The target is DNA-binding protein HU-beta.

Target sequence: MTTKSELVAAIAKDAELSNAAAERALNSALENIKKTVAKGGTITLVGFGSFSSGKRAARTGRNPRTGEAIKIPATKTVKFTAGKGFKDAVNKKK

Starting binder sequence: SNPVTFEVPAPPGGELSDLAIILLIESAEMALMVRDRVLSLPEDKREEAKQKGIDEFNRKMDEASPGMMPAQVDALLDQFEEHIEAIQ

Modelled complex:
Amino acid sequence: MTTKSELVAAIAKDAELSNAAAERALNSALENIKKTVAKGGTITLVGFGSFSSGKRAARTGRNPRTGEAIKIPATKTVKFTAGKGFKDAVNKKK
Amino acid sequence: SNPVTFEVPAPPGGELSDLAIILLIESAEMALMVRDRVLSLPEDKREEAKQKGIDEFNRKMDEASPGMMPAQVDALLDQFEEHIEAIQ
């Protein structure tokens, strides 16, 4: 898996930027994604995918050991969904 | 093909780390790579390929996940396995 540092270096190379400029650009993208989703919004990167917030509803589950019904509380989540362009790019890399 | 979505619990306050954002993306990438690899094989070879893909993801997640909330890592591991197990 790619580290943040490796991604910065790749951006700098591909976009012909200094490492410092590439890092500032990546940090800005990450911050905007995080802020948008923290407010319950969605950010869609056409040709790539989307980030959004979600909730897992409260529900009744089962303790697998006792069979006793348990309440599972609602939780806030963040999700990423791969778009068509993302899927196409991954398939071409084989 | 079915949409590939990965979902992790948000911390209190709601803001993910940079690492969590990156691993959401890379989990989707790996799931698509493994799915394509599995589907390229004859049906009688697919279960072994699924298990190899799950093992590879688990190993890479162990290397990449220091600093993440344990619940986020558990969610990515469970969802990866679910995506791979659902391949015909």

All structures and outcomes described here are computed predictions, untested by experiment.

## Trial 1: Glu15 and Leu23

Mutating binder loop residue Glu15 to Tyr and first-helix residue Leu23 to Phe left the ranking about unchanged. Glu15 had sat near the target's like-charged Glu31. Tyrosine hydrogen-bonded to that residue instead and added packing against target Ala38, while Phe23 found no steady partner. Neither mutation was kept.

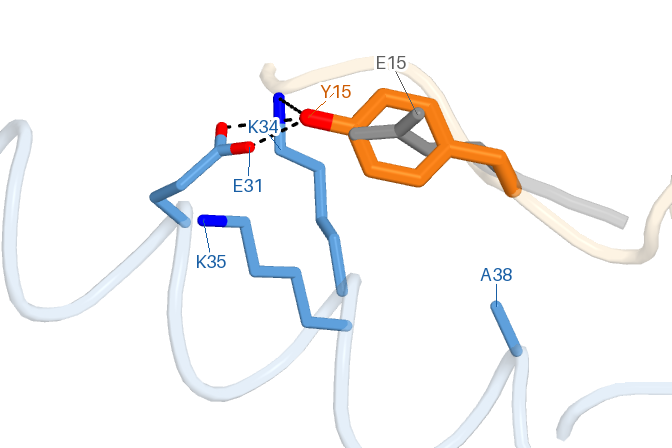
Glu15 to Tyr near target Glu31, Lys34 and Ala38, with the old side chain gray, the new one orange and target residues blue. The close-ups each come from a single predicted structure, whose polar contacts are dashed; the text counts only contacts that most of the models share.

## Trial 2: Ile25

With Ile25 to Tyr in the first helix, the binder ranked far worse. Isoleucine had nestled among the target's Phe48, Phe51, Phe80 and Phe86. The variant could not be placed reliably, probably because this nonpolar cluster could not accommodate a larger ring with a polar hydroxyl.

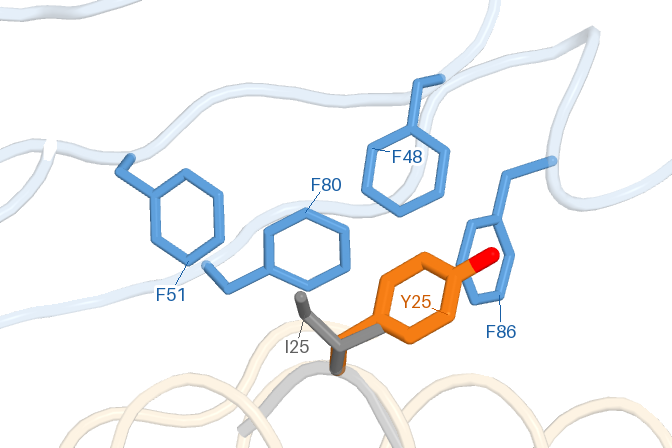
Ile25 to Tyr, overlaid on the earlier pose, among target Phe48, Phe51, Phe80 and Phe86.

## Trial 3: Phe6 and Ala28

Phe6 to Val in the binder's strand, with Ala28 to Met in its first helix, ranked about level with the starting design. Valine preserved the backbone hydrogen bond to target Phe80. Methionine retained alanine's contacts with target Phe80 and Phe86 and also reached Ala82. The pair was dropped.

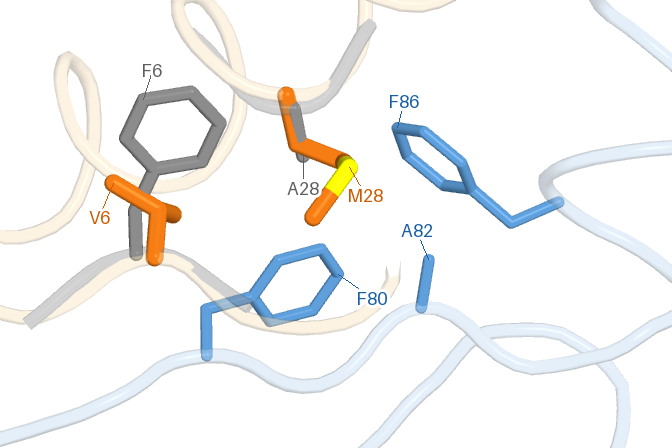
Ala28 to Met and Phe6 to Val beside target Phe80, Ala82 and Phe86.

## Trial 4: Val4 and Leu16

Val4 to Leu in the strand and Leu16 to Ile in the following loop outperformed the starting design in silico. The longer Leu4 added packing to an existing backbone hydrogen bond with target Ala82. Ile16 stayed against target Val78 and also met Lys34. Farther away, binder Asp62 and Pro70 gained contacts with target Arg65 and Asn63. Closer nonpolar packing may have helped, though neither mutation was tested alone. Both were carried forward.

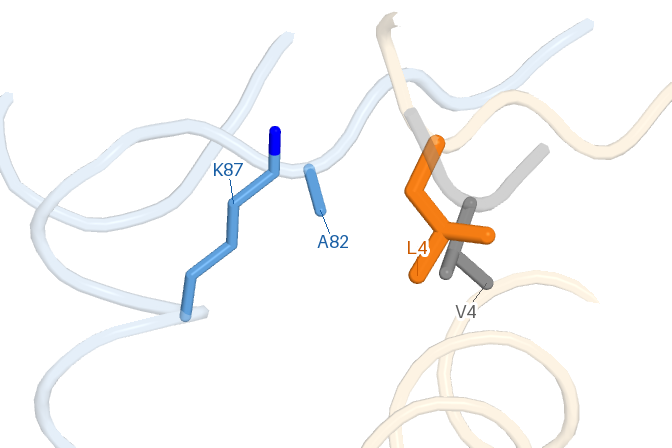
Val4 to Leu near target Ala82 and Lys87.

## Trial 5: Ile21 and Lys60

The combination of Ile21 to Ser in the first helix and Lys60 to Met in the second ranked far worse than the best design so far. Ile21 had rested against target Leu30, Lys34 and Phe51, and Lys60 against target Met1. No dependable binding arrangement emerged. Small, polar serine plausibly left a hydrophobic patch unfilled, but this trial could not separate the mutations.

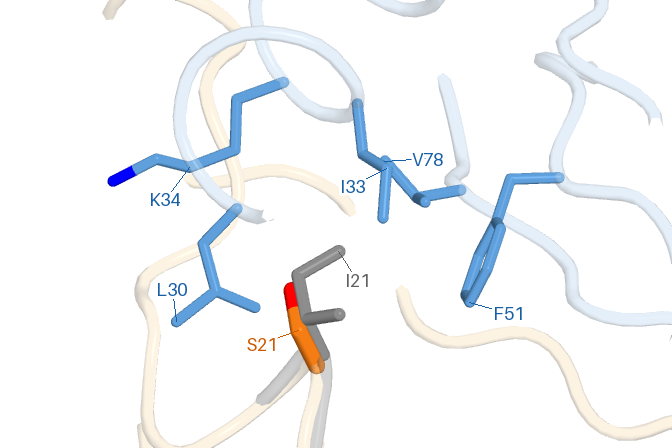
Ile21 to Ser, overlaid on the earlier pose, near target Leu30, Lys34 and Phe51.

## Trial 6: Glu7 and Asp74

Changing Glu7 to Val in the strand and Asp74 to Ala in the third helix made little difference to the ranking. Valine still lay against target Thr77 and Lys79 but could not form glutamate's hydrogen bond to Thr77. Alanine gave up a salt bridge with target Arg59 and contacts with Gly61 and Arg62. These polar interactions appeared dispensable, but the mutations were not retained.

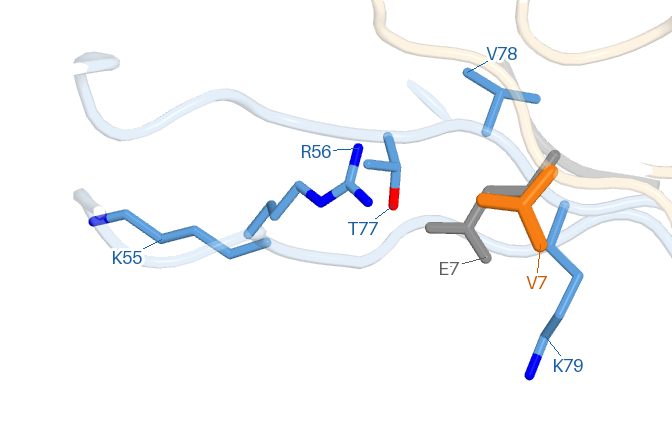
Glu7 to Val beside target Arg56, Thr77 and Lys79.

## Trial 7: Glu26

Glu26 to Val, in the first helix, underperformed in silico. Glutamate had touched target Met1 and Thr2, whereas valine reached only Met1, and the binder's Phe57 lost its own contact with Met1. A branched, nonpolar side chain may have been a poor match for the polar groups at the target's amino terminus.

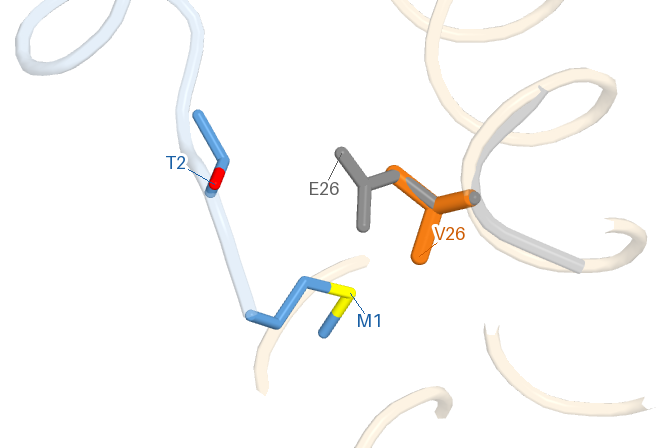
Glu26 to Val next to target Met1 and Thr2.

## Trial 8: Leu24 and Met33

Two first-helix mutations, Leu24 to Met and Met33 to Ile, ranked on a par with the best design so far. Flexible Met24 spread from target Val78 to Lys79 and Phe80, while position 33 only grazed target Val90 either way. Binder Asp62 lost its bonds to target Arg65, possibly offsetting any gain. Both mutations were set aside.

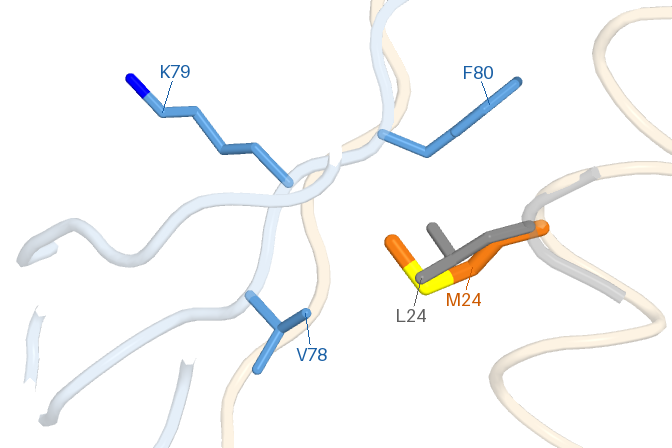
Leu24 to Met against target Val78, Lys79 and Phe80.

## Trial 9: Glu26

With Glu26 to Asn, the binder ranked better, and this became the best design so far. Asparagine maintained contact with target Met1 and, in place of glutamate's packing against Thr2, hydrogen-bonded to that residue's backbone. A short, neutral amide apparently suited this spot, offering a bond that valine's side chain could not make.

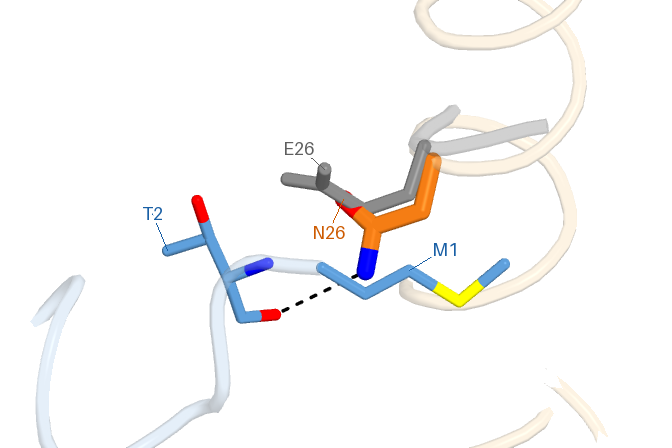
Glu26 to Asn next to target Met1 and Thr2.

## Trial 10: Phe6 and Ala10

Phe6 to Trp in the strand and Ala10 to His just beyond it underperformed by a wide margin in silico. The original residues had formed backbone hydrogen bonds with target Phe80 and Lys76, respectively. The variant's placement was uncertain. Bulky tryptophan or polar histidine may have disturbed the strand pairing, but the contacts did not reveal which.

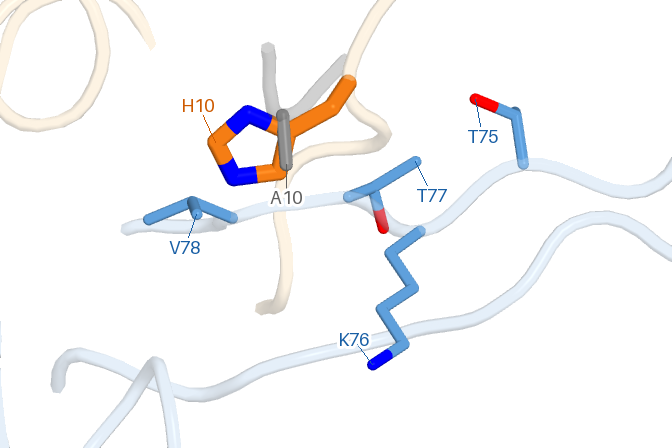
Ala10 to His, overlaid on the earlier pose, near target Thr75, Lys76, Thr77 and Val78.

## Trial 11: Phe6 and Val8

The strand mutations Phe6 to Lys and Val8 to Ala ranked far worse than the best design so far. Both positions had paired with the target's backbone, at Phe80 and Val78, and the variant yielded no trustworthy complex. Lysine introduced charge and alanine favors strands less than valine, so either could have undermined the pairing.

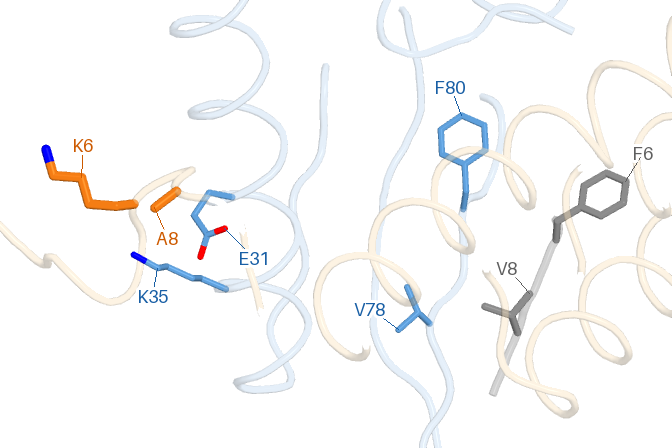
Phe6 to Lys and Val8 to Ala, overlaid on the earlier pose, near target Val78 and Phe80.

## Trial 12: Val8 and Leu32

The ranking held roughly steady after Val8 to Ile in the strand and Leu32 to Gln in the first helix. Isoleucine, beta-branched like valine, preserved the backbone bond to target Val78. Glutamine lost leucine's contact with target Phe86 but remained against Lys87 and Val90, suggesting some tolerance for polarity there. Neither was adopted.

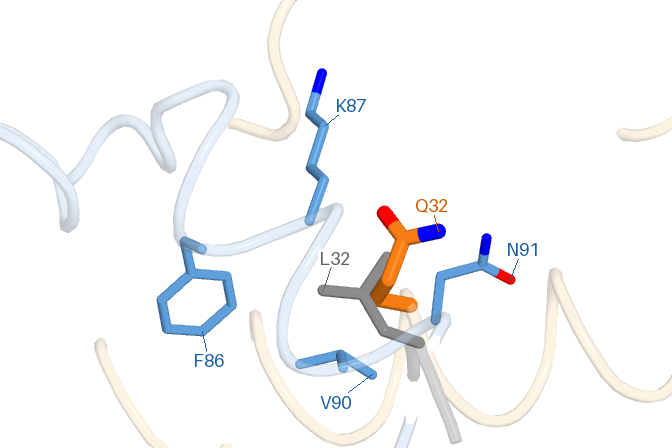
Leu32 to Gln near target Phe86, Lys87 and Val90.

## Trial 13: Lys60

Lys60 to Arg, in the second helix, ranked about the same. Both long, positively charged side chains leaned on target Met1, and arginine found no new partner. Lysine stayed.

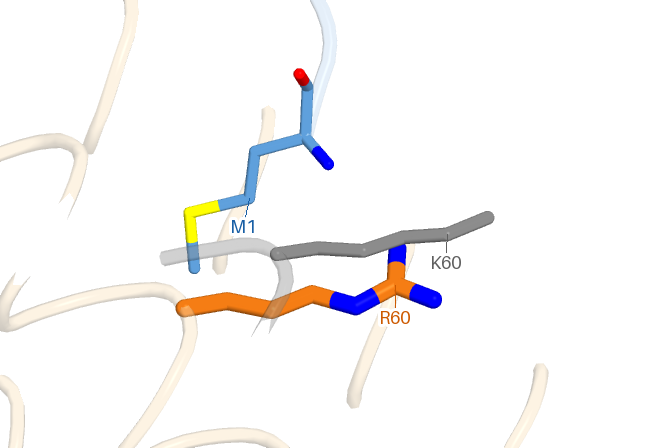
Lys60 to Arg beside target Met1.

## Trial 14: Ile21

On its own, Ile21 to Gln ranked far worse. Isoleucine's packing against target Leu30, Lys34 and Phe51 gave way to a complex that could not be modelled with confidence. Glutamine is much larger than the serine tried earlier, so the two results pointed to a need for branched, nonpolar bulk at this first-helix position.

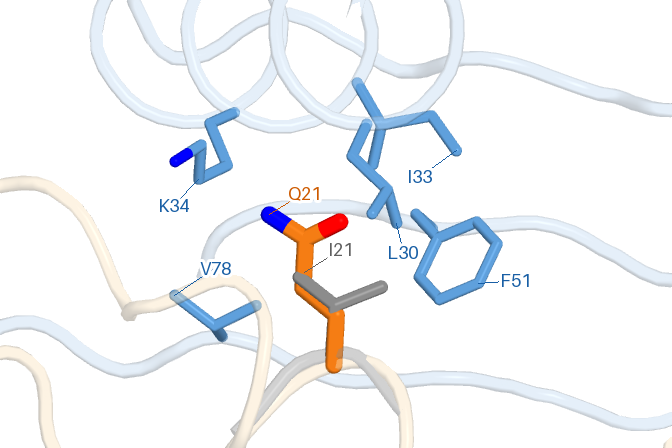
Ile21 to Gln, overlaid on the earlier pose, near target Leu30, Lys34 and Phe51.

## Trial 15: Asn2 and Ala10

Together, the loop mutations Asn2 to Pro and Ala10 to Leu outperformed the best design so far in silico, and both were kept. Position 2 merely brushed target Lys87 before and after. Leu10 retained alanine's contacts with target Lys76, added a backbone hydrogen bond to Thr75, and packed against Thr77 and Val78. This broader coverage was a plausible explanation, although a contribution from proline could not be excluded.

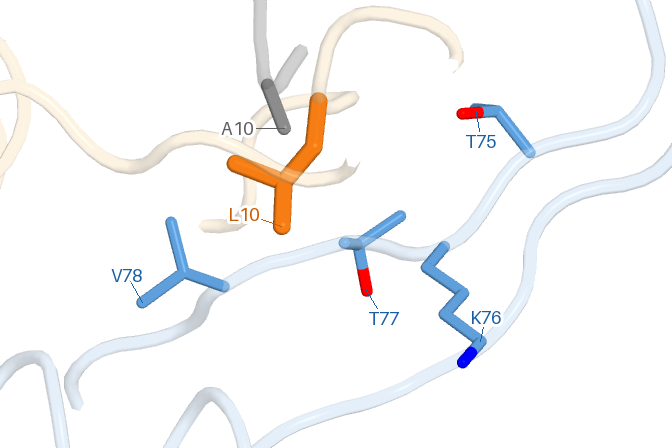
Ala10 to Leu along target Thr75, Lys76, Thr77 and Val78.

## Trial 16: Leu10

Leu10 to Tyr produced no clear change in rank. Tyrosine reproduced leucine's backbone bonds and its packing along target Lys76, Thr77 and Val78, suggesting that this loop position had room for a ring but gained nothing from it. Leucine was retained.

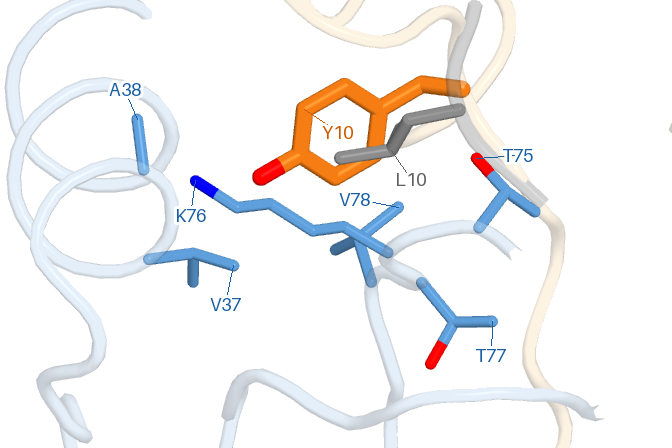
Leu10 to Tyr near target Val37, Lys76, Thr77 and Val78.

## The resulting design

The best design overall came from trial 15 and ranked far better than the start, with a confidently predicted interface. It carried Asn2 to Pro, Val4 to Leu, Ala10 to Leu, Leu16 to Ile and Glu26 to Asn.

Final binder sequence: SPPLTFEVPLPPGGEISDLAIILLINSAEMALMVRDRVLSLPEDKREEAKQKGIDEFNRKMDEASPGMMPAQVDALLDQFEEHIEAIQ

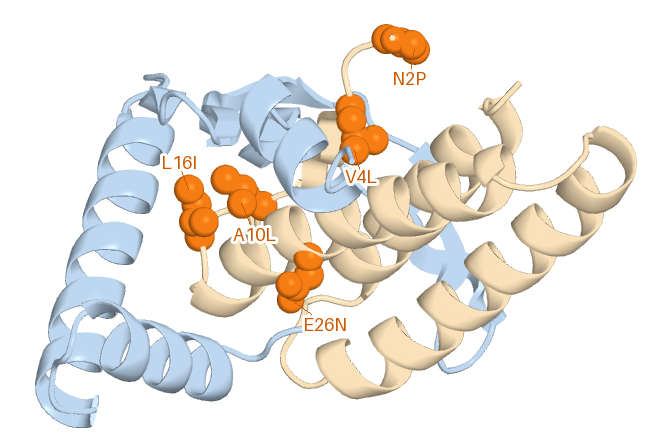
The final complex, with the target pale blue, the binder pale orange and side chains that differ from the start as orange spheres.

The predictions favored a binder whose residues 4 to 10 paired with the target's backbone from Ala82 to Thr75, alongside a helix covering the target's phenylalanine cluster. In that helix, isoleucine suited positions 21 and 25, while a polar replacement at 21 or tyrosine at 25 ranked far worse. Position 26 favored a short, neutral hydrogen-bonding side chain toward target Thr2 over glutamate or valine.

Along the binder's strand and loop, the predictions favored nonpolar residues: leucine at 4, phenylalanine or valine at 6, valine or isoleucine at 8, leucine or tyrosine at 10, and isoleucine at 16. Much of this evidence came from paired mutations, as did the combinations to avoid: Trp6 with His10, and Lys6 with Ala8.